Mutating a nanobody against a Cytophagales nucleotidyl transferase domain

The surface covered by the nanobody combined helices, strands and loops, with both charged and hydrophobic side chains. It belonged to the target, a polymerase nucleotidyl transferase domain-containing protein from Cytophagales. Every structure and every verdict on binding here came from prediction, not measurement.

Target sequence: MITAVQNKQQVFERVQSHQSALKQFGAARLGLFGSFVRDEQTVDSDVDIVVKFQEGQKKIRNLLDMADYLEALMGRKTDLLTWEGMAEFVRKYVSNEVEFISFTD

Starting nanobody (VHH): QVQLVETGGGLVQPGGSLRLSCTASGFTFSSYSDHWVRQAPGKGLEWLSSIKWSGGDKSYADSVKGRFTISRDNAKNTLYLQMNSLQPDDTAVYFCARLPRERGIIFPAYWGQGTQVTVSS

Folding the sequences together gives this model.
């Protein structure tokens, strides 16, 4: 049973410790933004995540599977945006605060 | 049919205040985030603020922090932007945008038609 993430550090740790599965869904990088990255989260806050896909891996099945996986992994509602699919105004907003989580190797 | 309609724009003197409204209709998505965006003459789009369905997670651009407040009234399906301490540089067309959420995936935005705000001495 996975408890809900409480803060930014827990989000980073879970993403890094499960990076093999996320890479299998085609993730090259994940970034955190929103209230969790700003340390302003509450008990009702969603986790806001942006994904950069590996070349050729931005596919609807990968996106759906990743979204489901991340929501289970975080233990709370999770919003998944694709970097490549964002409107320009959204990308500017996200870029002001995003912290990317590097995958090893 | 999904519609977002902005109201509340107008002419105001520097230092003044306005409250913009954005009323949504025709939405069938279970959740979403709402945003205020503006476009000054001859410039690109500038994101200003966002709020999630629950009303809890709010964000602001540095250019408007402390002067603008986003809120929503779920019973009226209406988004608000309270703008205080307005300056000539705030002159722009103001748009609301809604990003639907389904199964954790954020979908492309729906846009309103915009409302003009003019700050002039």
């Amino acid at each position: 049973m996975i408890t809900a993430v409480q803060n930014k550090q827990q989000v980073f740790e879970r993403v890094q410790s499960h990076q093999s599965a996320l890479k299998q869904f085609g993730a090259a990088r994940l970034g955190l933004f929103g209230s969790f990255v700003r340390d302003e989260q509450t008990v009702d806050s969603d986790v806001d995540i942006v994904v950069k896909f590996q070349e050729g891996q931005k596919k609807i099945r990968n996106l759906l599977d990743m979204a489901d996986y991340l929501e289970a992994l975080m233990g709370r509602k999770t919003d998944l945006l694709t970097w490549e699919g964002m409107a320009e105004f959204v990308r500017k907003y996200v870029s002001n605060e995003v912290e990317f989580i590097s995958f090893t190797d | 049919q999904v519609q977002l309609v902005e109201t509340g724009g107008g002419l105001v003197q520097p230092g003044g205040s306005l409250r913009l409204s954005c009323t949504a209709s025709g939405f069938t998505f279970s959740s979403y985030s709402d945003h205020w965006v503006r476009q000054a003459p001859g410039k690109g789009l500038e994101w200003l603020s966002s709020i999630k369905w629950s009303g809890g997670d709010k964000s602001y651009a540095d250019s408007v922090k402390g002067r603008f407040t986003i809120s929503r009234d779920n019973a009226k399906n209406t988004l608000y932007l309270q703008m205080n301490s307005l300056q000539p540089d705030d002159t722009a067309v103001y748009f609301c945008a809604r990003l639907p959420r389904e199964r954790g995936i954020i979908f492309p935005a729906y846009w309103g038609q915009g409302t003009q705000v003019t700050v002039s001495s």

Numbering runs sequentially along each chain, without an antibody scheme. At the start, the binder's CDR2 met the target around S45 and D48, its CDR3 lay along target T78 to L81, and its framework helped cover target F89. Each candidate carried binder mutations made on the current lead, the best design up to then, and was compared with it.

1. L99G and R103P changed CDR3, where L99 had grazed target F89 and V90 and R103 had formed a salt bridge with target D68. The candidate ranked lower. It could not be placed reliably, so its contacts were unknown. Glycine loosens a backbone and proline restricts it, and either may have disturbed the loop.

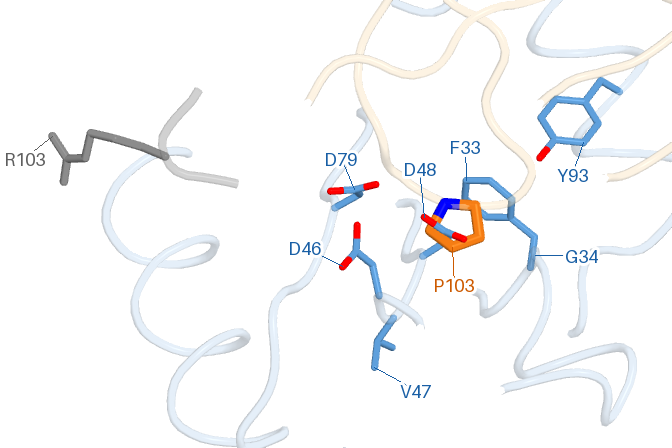
R103P laid onto the earlier pose near target D46, D48 and D79, with the old side chain gray, the new one orange and target residues blue. Only one of the repeated predictions is pictured each time, with dashes for its possible hydrogen bonds; the description keeps to bonds found in a majority of the models.

2. K58V in CDR2 came with G104D in CDR3. K58 had brushed target R38, while G104 had shared a backbone hydrogen bond with target L80. The pair was predicted to be harmful. No dependable pose emerged, but a side chain at 104 may have hindered the backbone pairing.

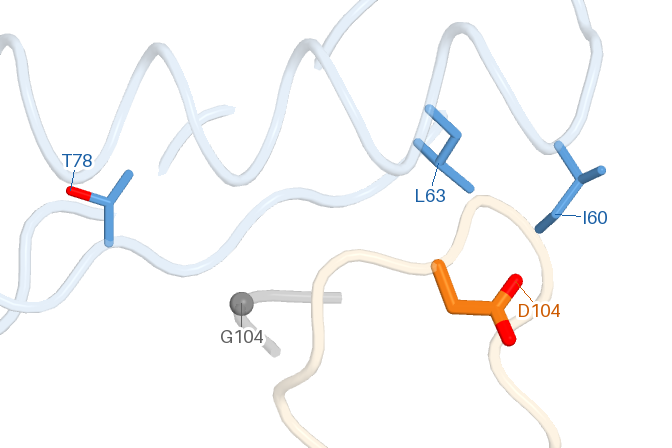
G104D laid onto the earlier pose, with target I60, L63 and T78.

3. L99N was paired with R101K in CDR3. L99 had lightly touched target F89 and V90; R101 had formed salt bridges with target E71 and D79, lain against K77 and hydrogen-bonded to the T78 backbone. This was a poorer predicted binder, and its placement was uncertain. Lysine may have lacked arginine's broad hydrogen-bonding reach, though the polar asparagine could also have been responsible.

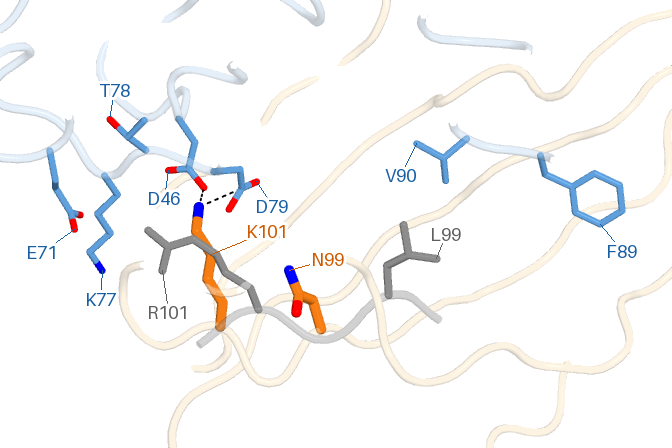
R101K and L99N, with target E71, D79, F89 and V90.

4. S50R altered a CDR2 residue with no stable contact, and R103L replaced the salt-bridge partner of target D68. Together they were predicted to be harmless, ranking about level, and were not kept. R50 gained a salt bridge with target D48 and a hydrogen bond to Y93, and L103 rested on target L64. Losses may have offset these gains: the D68 bridge went, as did binder D57's packing against target S45 and binder S59's bond to target R38.

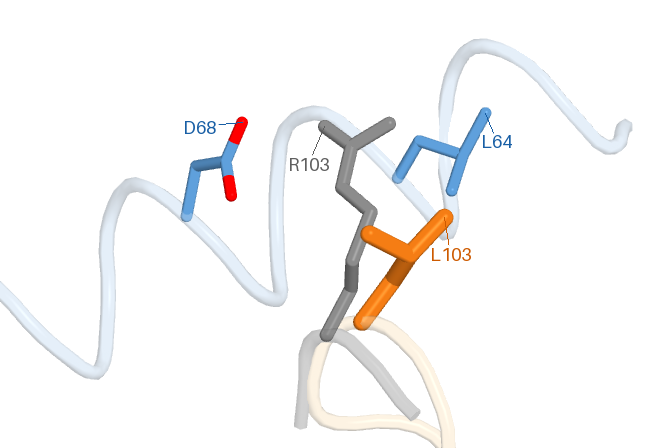
R103L, with target L64 and D68.

5. I106M and P108G both lay in CDR3. I106 had sat against target D79 and L81 and paired with the L80 backbone, whereas P108 had no lasting contact. The candidate ranked higher and became the current lead. M106 kept the same partners and G108 gained none, so these contacts did not explain the gain. Added flexibility may have let the loop settle better.

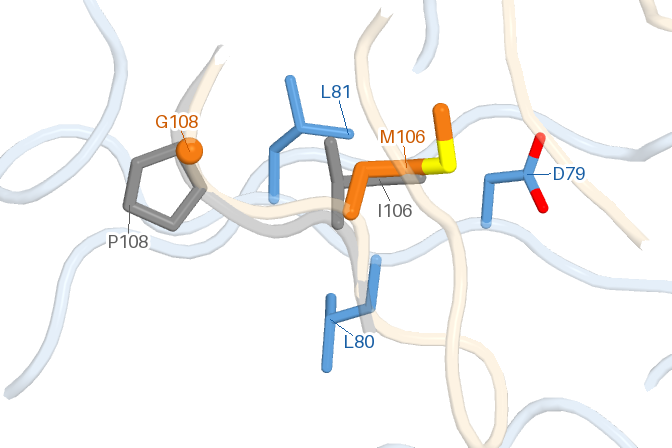
I106M and P108G, with target D79, L80 and L81.

6. D57L and R103I made two charged residues hydrophobic. In CDR2, D57 had hydrogen-bonded to target S35, S45 and the D46 backbone, despite D46's like charge. R103 had contacted target L64 and D68. A much weaker binder was expected, and no trustworthy pose was found. Since another hydrophobic residue at 103 had been tolerated in candidate 4, losing D57's hydrogen bonds seemed the likelier cause.

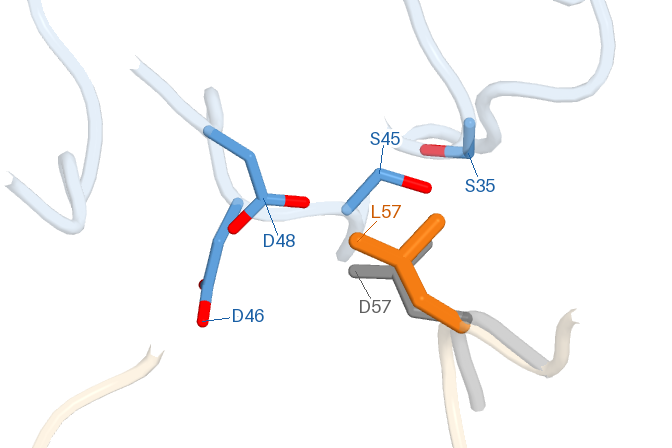
D57L laid onto the earlier pose, with target S35, S45 and D46.

7. R101S and G104I replaced the arginine bridging target E71 and D79 and the glycine paired with target L80. This candidate ranked far lower. Its contacts could not be assigned, but serine probably could not span the acidic pair, and branched isoleucine may have crowded the strand.

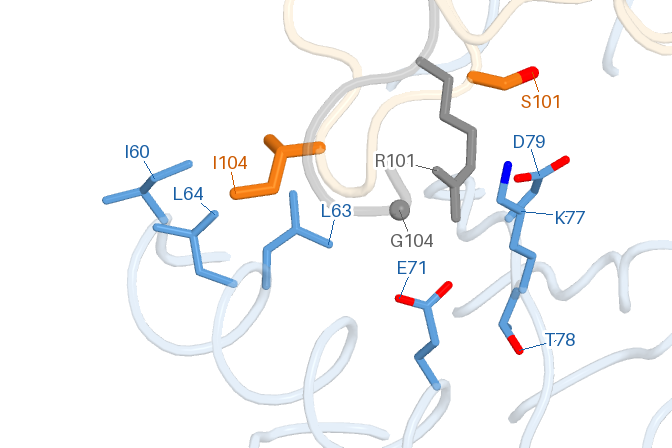
G104I and R101S laid onto the earlier pose, with target L63, E71 and D79.

8. D57H, K58H and R103Y introduced three rings. D57 had bonded to target S35, S45 and D46, K58 had skimmed target R38, and R103 had met target L64 and D68. The set was predicted to be very harmful. Without a reliable pose the cause stayed open, although histidine may have fitted poorly into the aspartate's polar site.

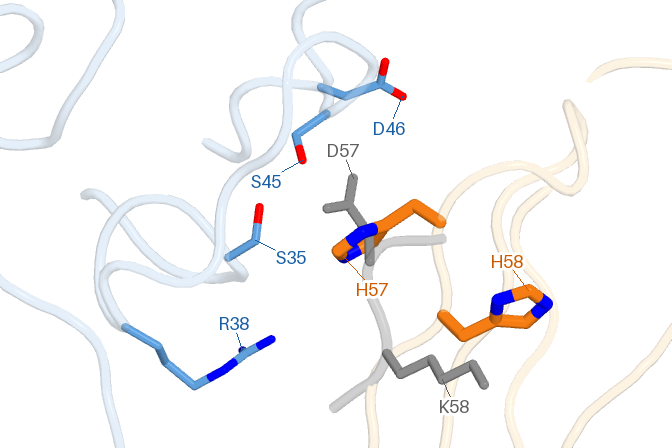
D57H and K58H, with target S35, R38, S45 and D46.

9. S50G and S59T were small changes in CDR2, where S50 had just reached target Y93 and S59 had hydrogen-bonded to target R38. The result was a poorer predicted binder. G50 made no stable contact, and T59 only grazed target R38 and Y93. The lost bond or a looser backbone might have been the cost.

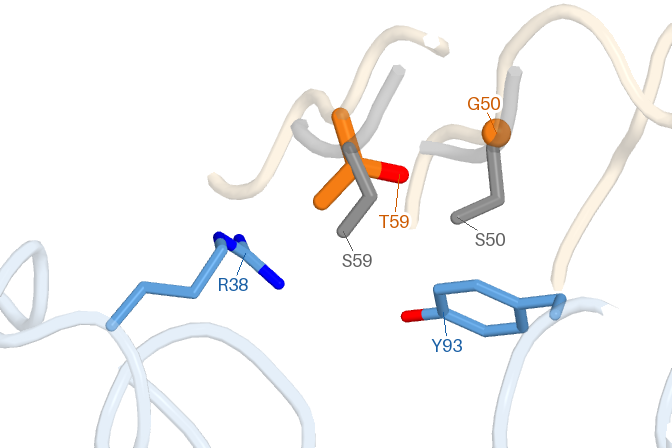
S59T and S50G, with target R38 and Y93.

10. S50G returned with R103K, changing the serine beside target Y93 and the arginine on target L64 and D68. The candidate ranked lower. G50 again lacked a partner, K103 kept L64 but lost the salt bridge, and binder S59 lost its bond to target R38. The shared S50G was a plausible contributor to both this result and the previous one, but was never tested alone.

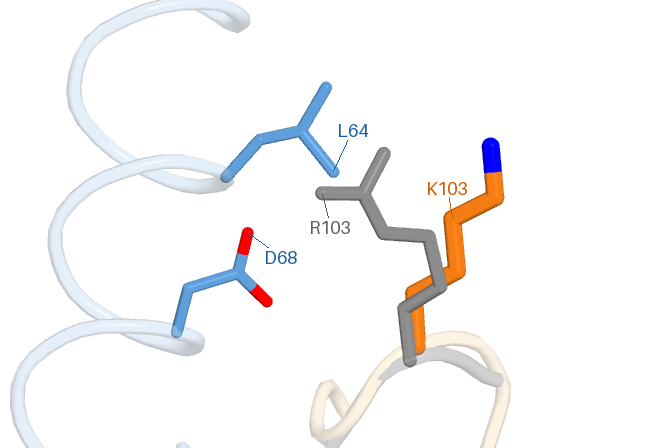
R103K, with target L64 and D68.

11. K52N, L99G and R103L came together. In CDR2, K52 had formed salt bridges with target D46, D48 and D79. L99 had brushed target F89 and V90, and R103 had touched target L64 and D68. This was expected to be a far weaker binder, and it had no convincing pose. Removing the positive charge from an acidic cluster was a likely cause, perhaps compounded by the CDR3 changes.

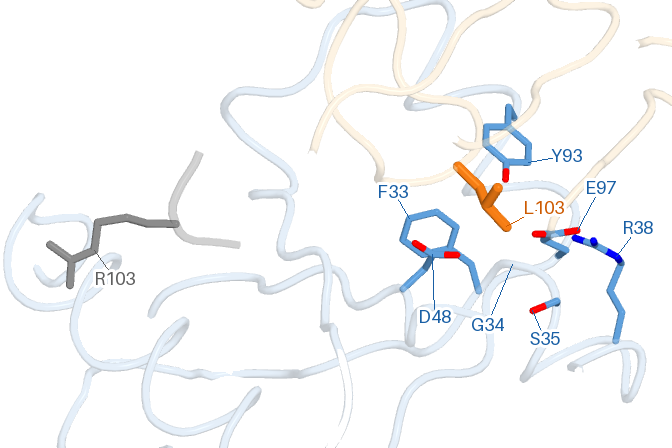
R103L laid onto the earlier pose, with target S35, R38, D48 and Y93.

12. D57T and L99V placed beta-branched residues where aspartate had bonded to target S35, S45 and D46 and leucine had grazed target F89 and V90. The pair ranked far lower. Its placement was unresolved; threonine may not have reproduced the carboxylate's hydrogen bonds, or valine may have been too short.

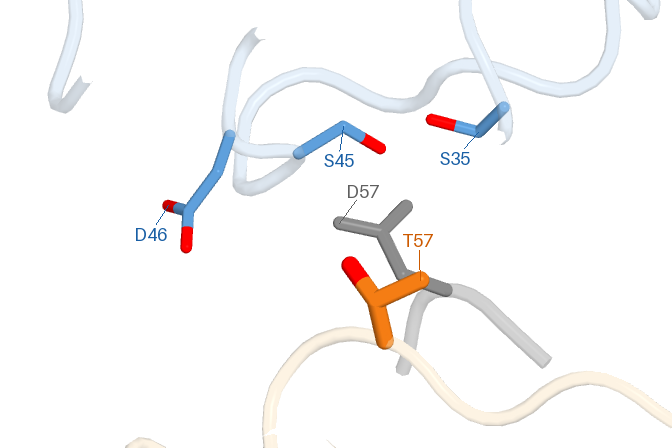
D57T, with target S35, S45 and D46.

13. S50L enlarged the residue that had skimmed target Y93, and P100V changed a CDR3 residue with no lasting contact. They were predicted to be helpful and joined the current lead. L50 packed against target Y93, V100 had no partner, and binder A109 regained contact with target F89. Binder D57 lost both its bond to target D46 and their close like charges, and binder S59 released target R38. Better hydrophobic packing probably outweighed the lost bonds, though removing proline may also have helped.

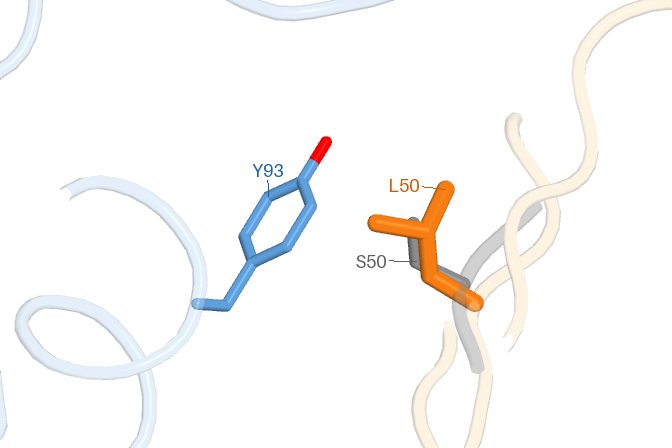
S50L, with target Y93.

14. D57G and R101I replaced the aspartate bonded to target S35 and S45 and the arginine engaging target E71, K77, T78 and D79. A much poorer predicted binder resulted. G57 had no stable contact, I101 merely rested on target D79, and binder W47 left target F89. Hydrophobic contact apparently could not replace the two polar networks.

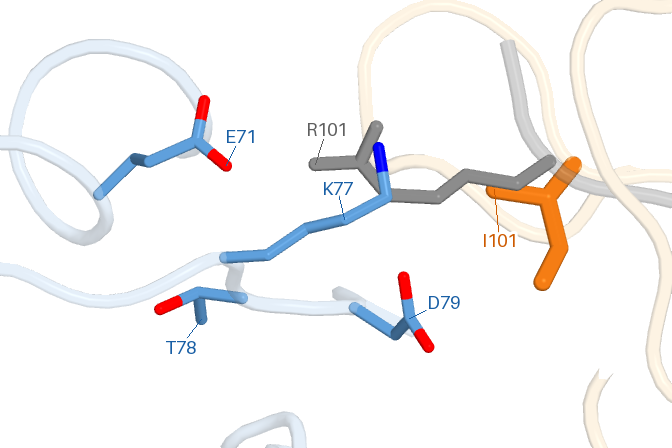
R101I, with target E71, K77, T78 and D79.

15. S31D and H35D in CDR1 accompanied R101L. S31 had hydrogen-bonded to target K77, H35 had lain against target F89, and R101 had bridged target E71 and D79. The candidate ranked far lower and could not be positioned with confidence. Losing the salt bridges and putting a charge beside an aromatic ring were both plausible penalties.

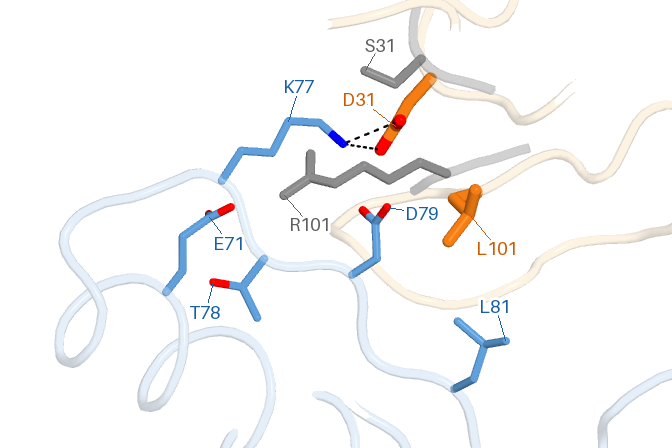
R101L and S31D, with target E71, K77 and D79.

16. S30E in CDR1 was combined with W53Q and S54N in CDR2. None of the old residues had touched the target consistently. The candidate was expected to be a stronger binder and became the current lead. The new residues made no stable contacts either, leaving the gain unexplained.

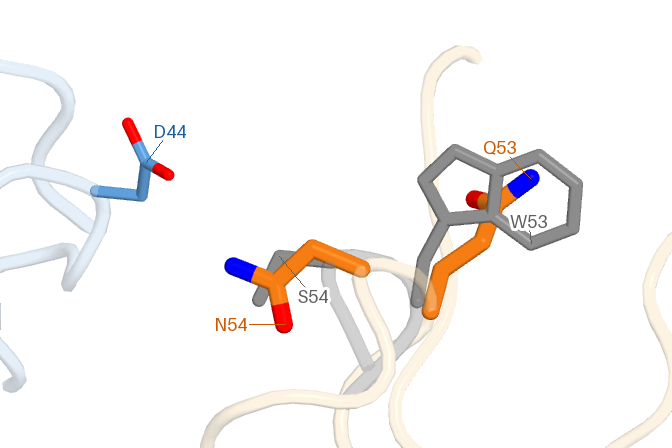
S54N and W53Q, with target D44.

17. L50P and G108D changed the leucine on target Y93 and the glycine lightly touching target G85 and A87. They were predicted to be very harmful. No reliable pose was obtained. Proline may have distorted the binder's strand and given up the Y93 packing, while aspartate may have suited the CDR3 backbone poorly.

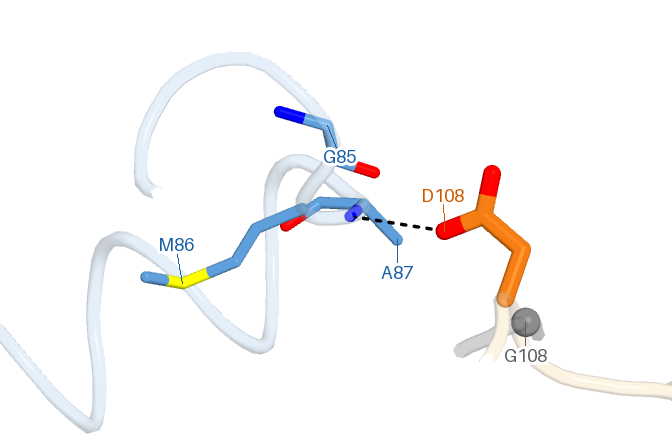
G108D, with target G85, M86 and A87.

18. M106L and G108M altered the methionine lying along target D79 to L81 and the glycine near target G85 and A87. This candidate ranked far lower. L106 kept the same partners, and M108 had none. Binder E30 gained a salt bridge with target K77, and binder Y32 engaged target D48. However, binder W47, K52 and D57 lost their links to target F89, D79 and S45, respectively. Bulk at 108 may have shifted the binder, though M106L could have contributed.

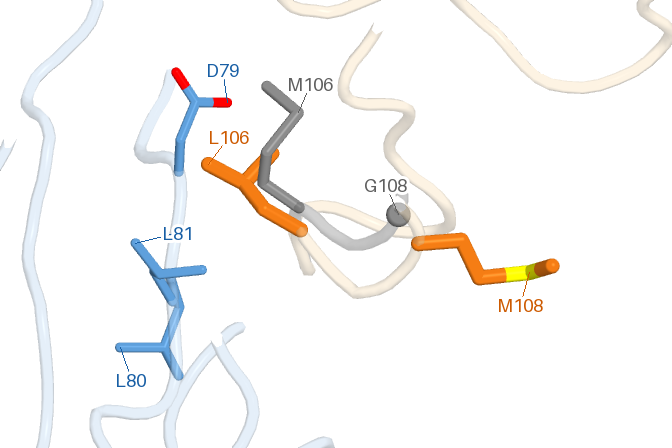
M106L and G108M, with target D79, L80 and L81.

Candidate 16 was the best design overall, carrying S30E, S50L, W53Q, S54N, P100V, I106M and P108G. It ranked far higher than the start, and its predicted interface was moderately confident.

Final sequence: QVQLVETGGGLVQPGGSLRLSCTASGFTFESYSDHWVRQAPGKGLEWLSLIKQNGGDKSYADSVKGRFTISRDNAKNTLYLQMNSLQPDDTAVYFCARLVRERGIMFGAYWGQGTQVTVSS

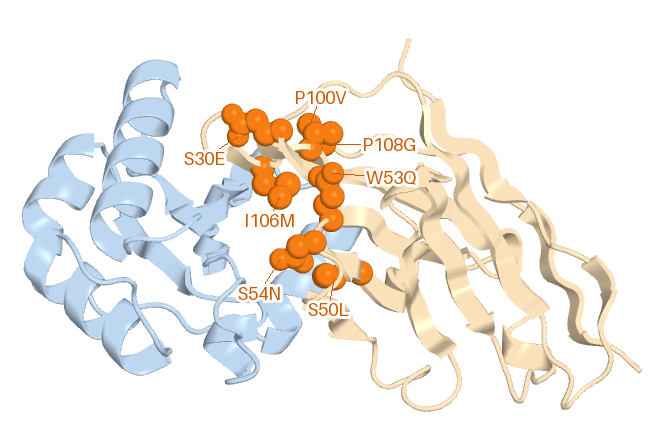
The final complex, with the target pale blue, the binder pale orange and side chains that differ from the start as orange spheres.

The predictions favored a binder that met the target's acidic residues with positive charge: K52 against target D46, D48 and D79, and R101 against target E71 and D79. They also favored aspartate at 57 beside target S45. In CDR3, G104 and M106 paired with the target L80 backbone, while hydrophobic I105 covered target L63 and L64. Binder H35, V37, W47, A97, A109 and W111 surrounded target F89, with L99 on target V90 and W47 and L50 on target Y93.

The predictions also favored glycine at 108 and left some room for change at 30, 53, 54 and 100. They disfavored candidates that replaced K52, D57, L99, R101 or G104, even conservatively, or that put an acid at 35, glycine or proline at 50, or charge or bulk at 108. Because mutations always came in groups, each of these single-position preferences remained an inference.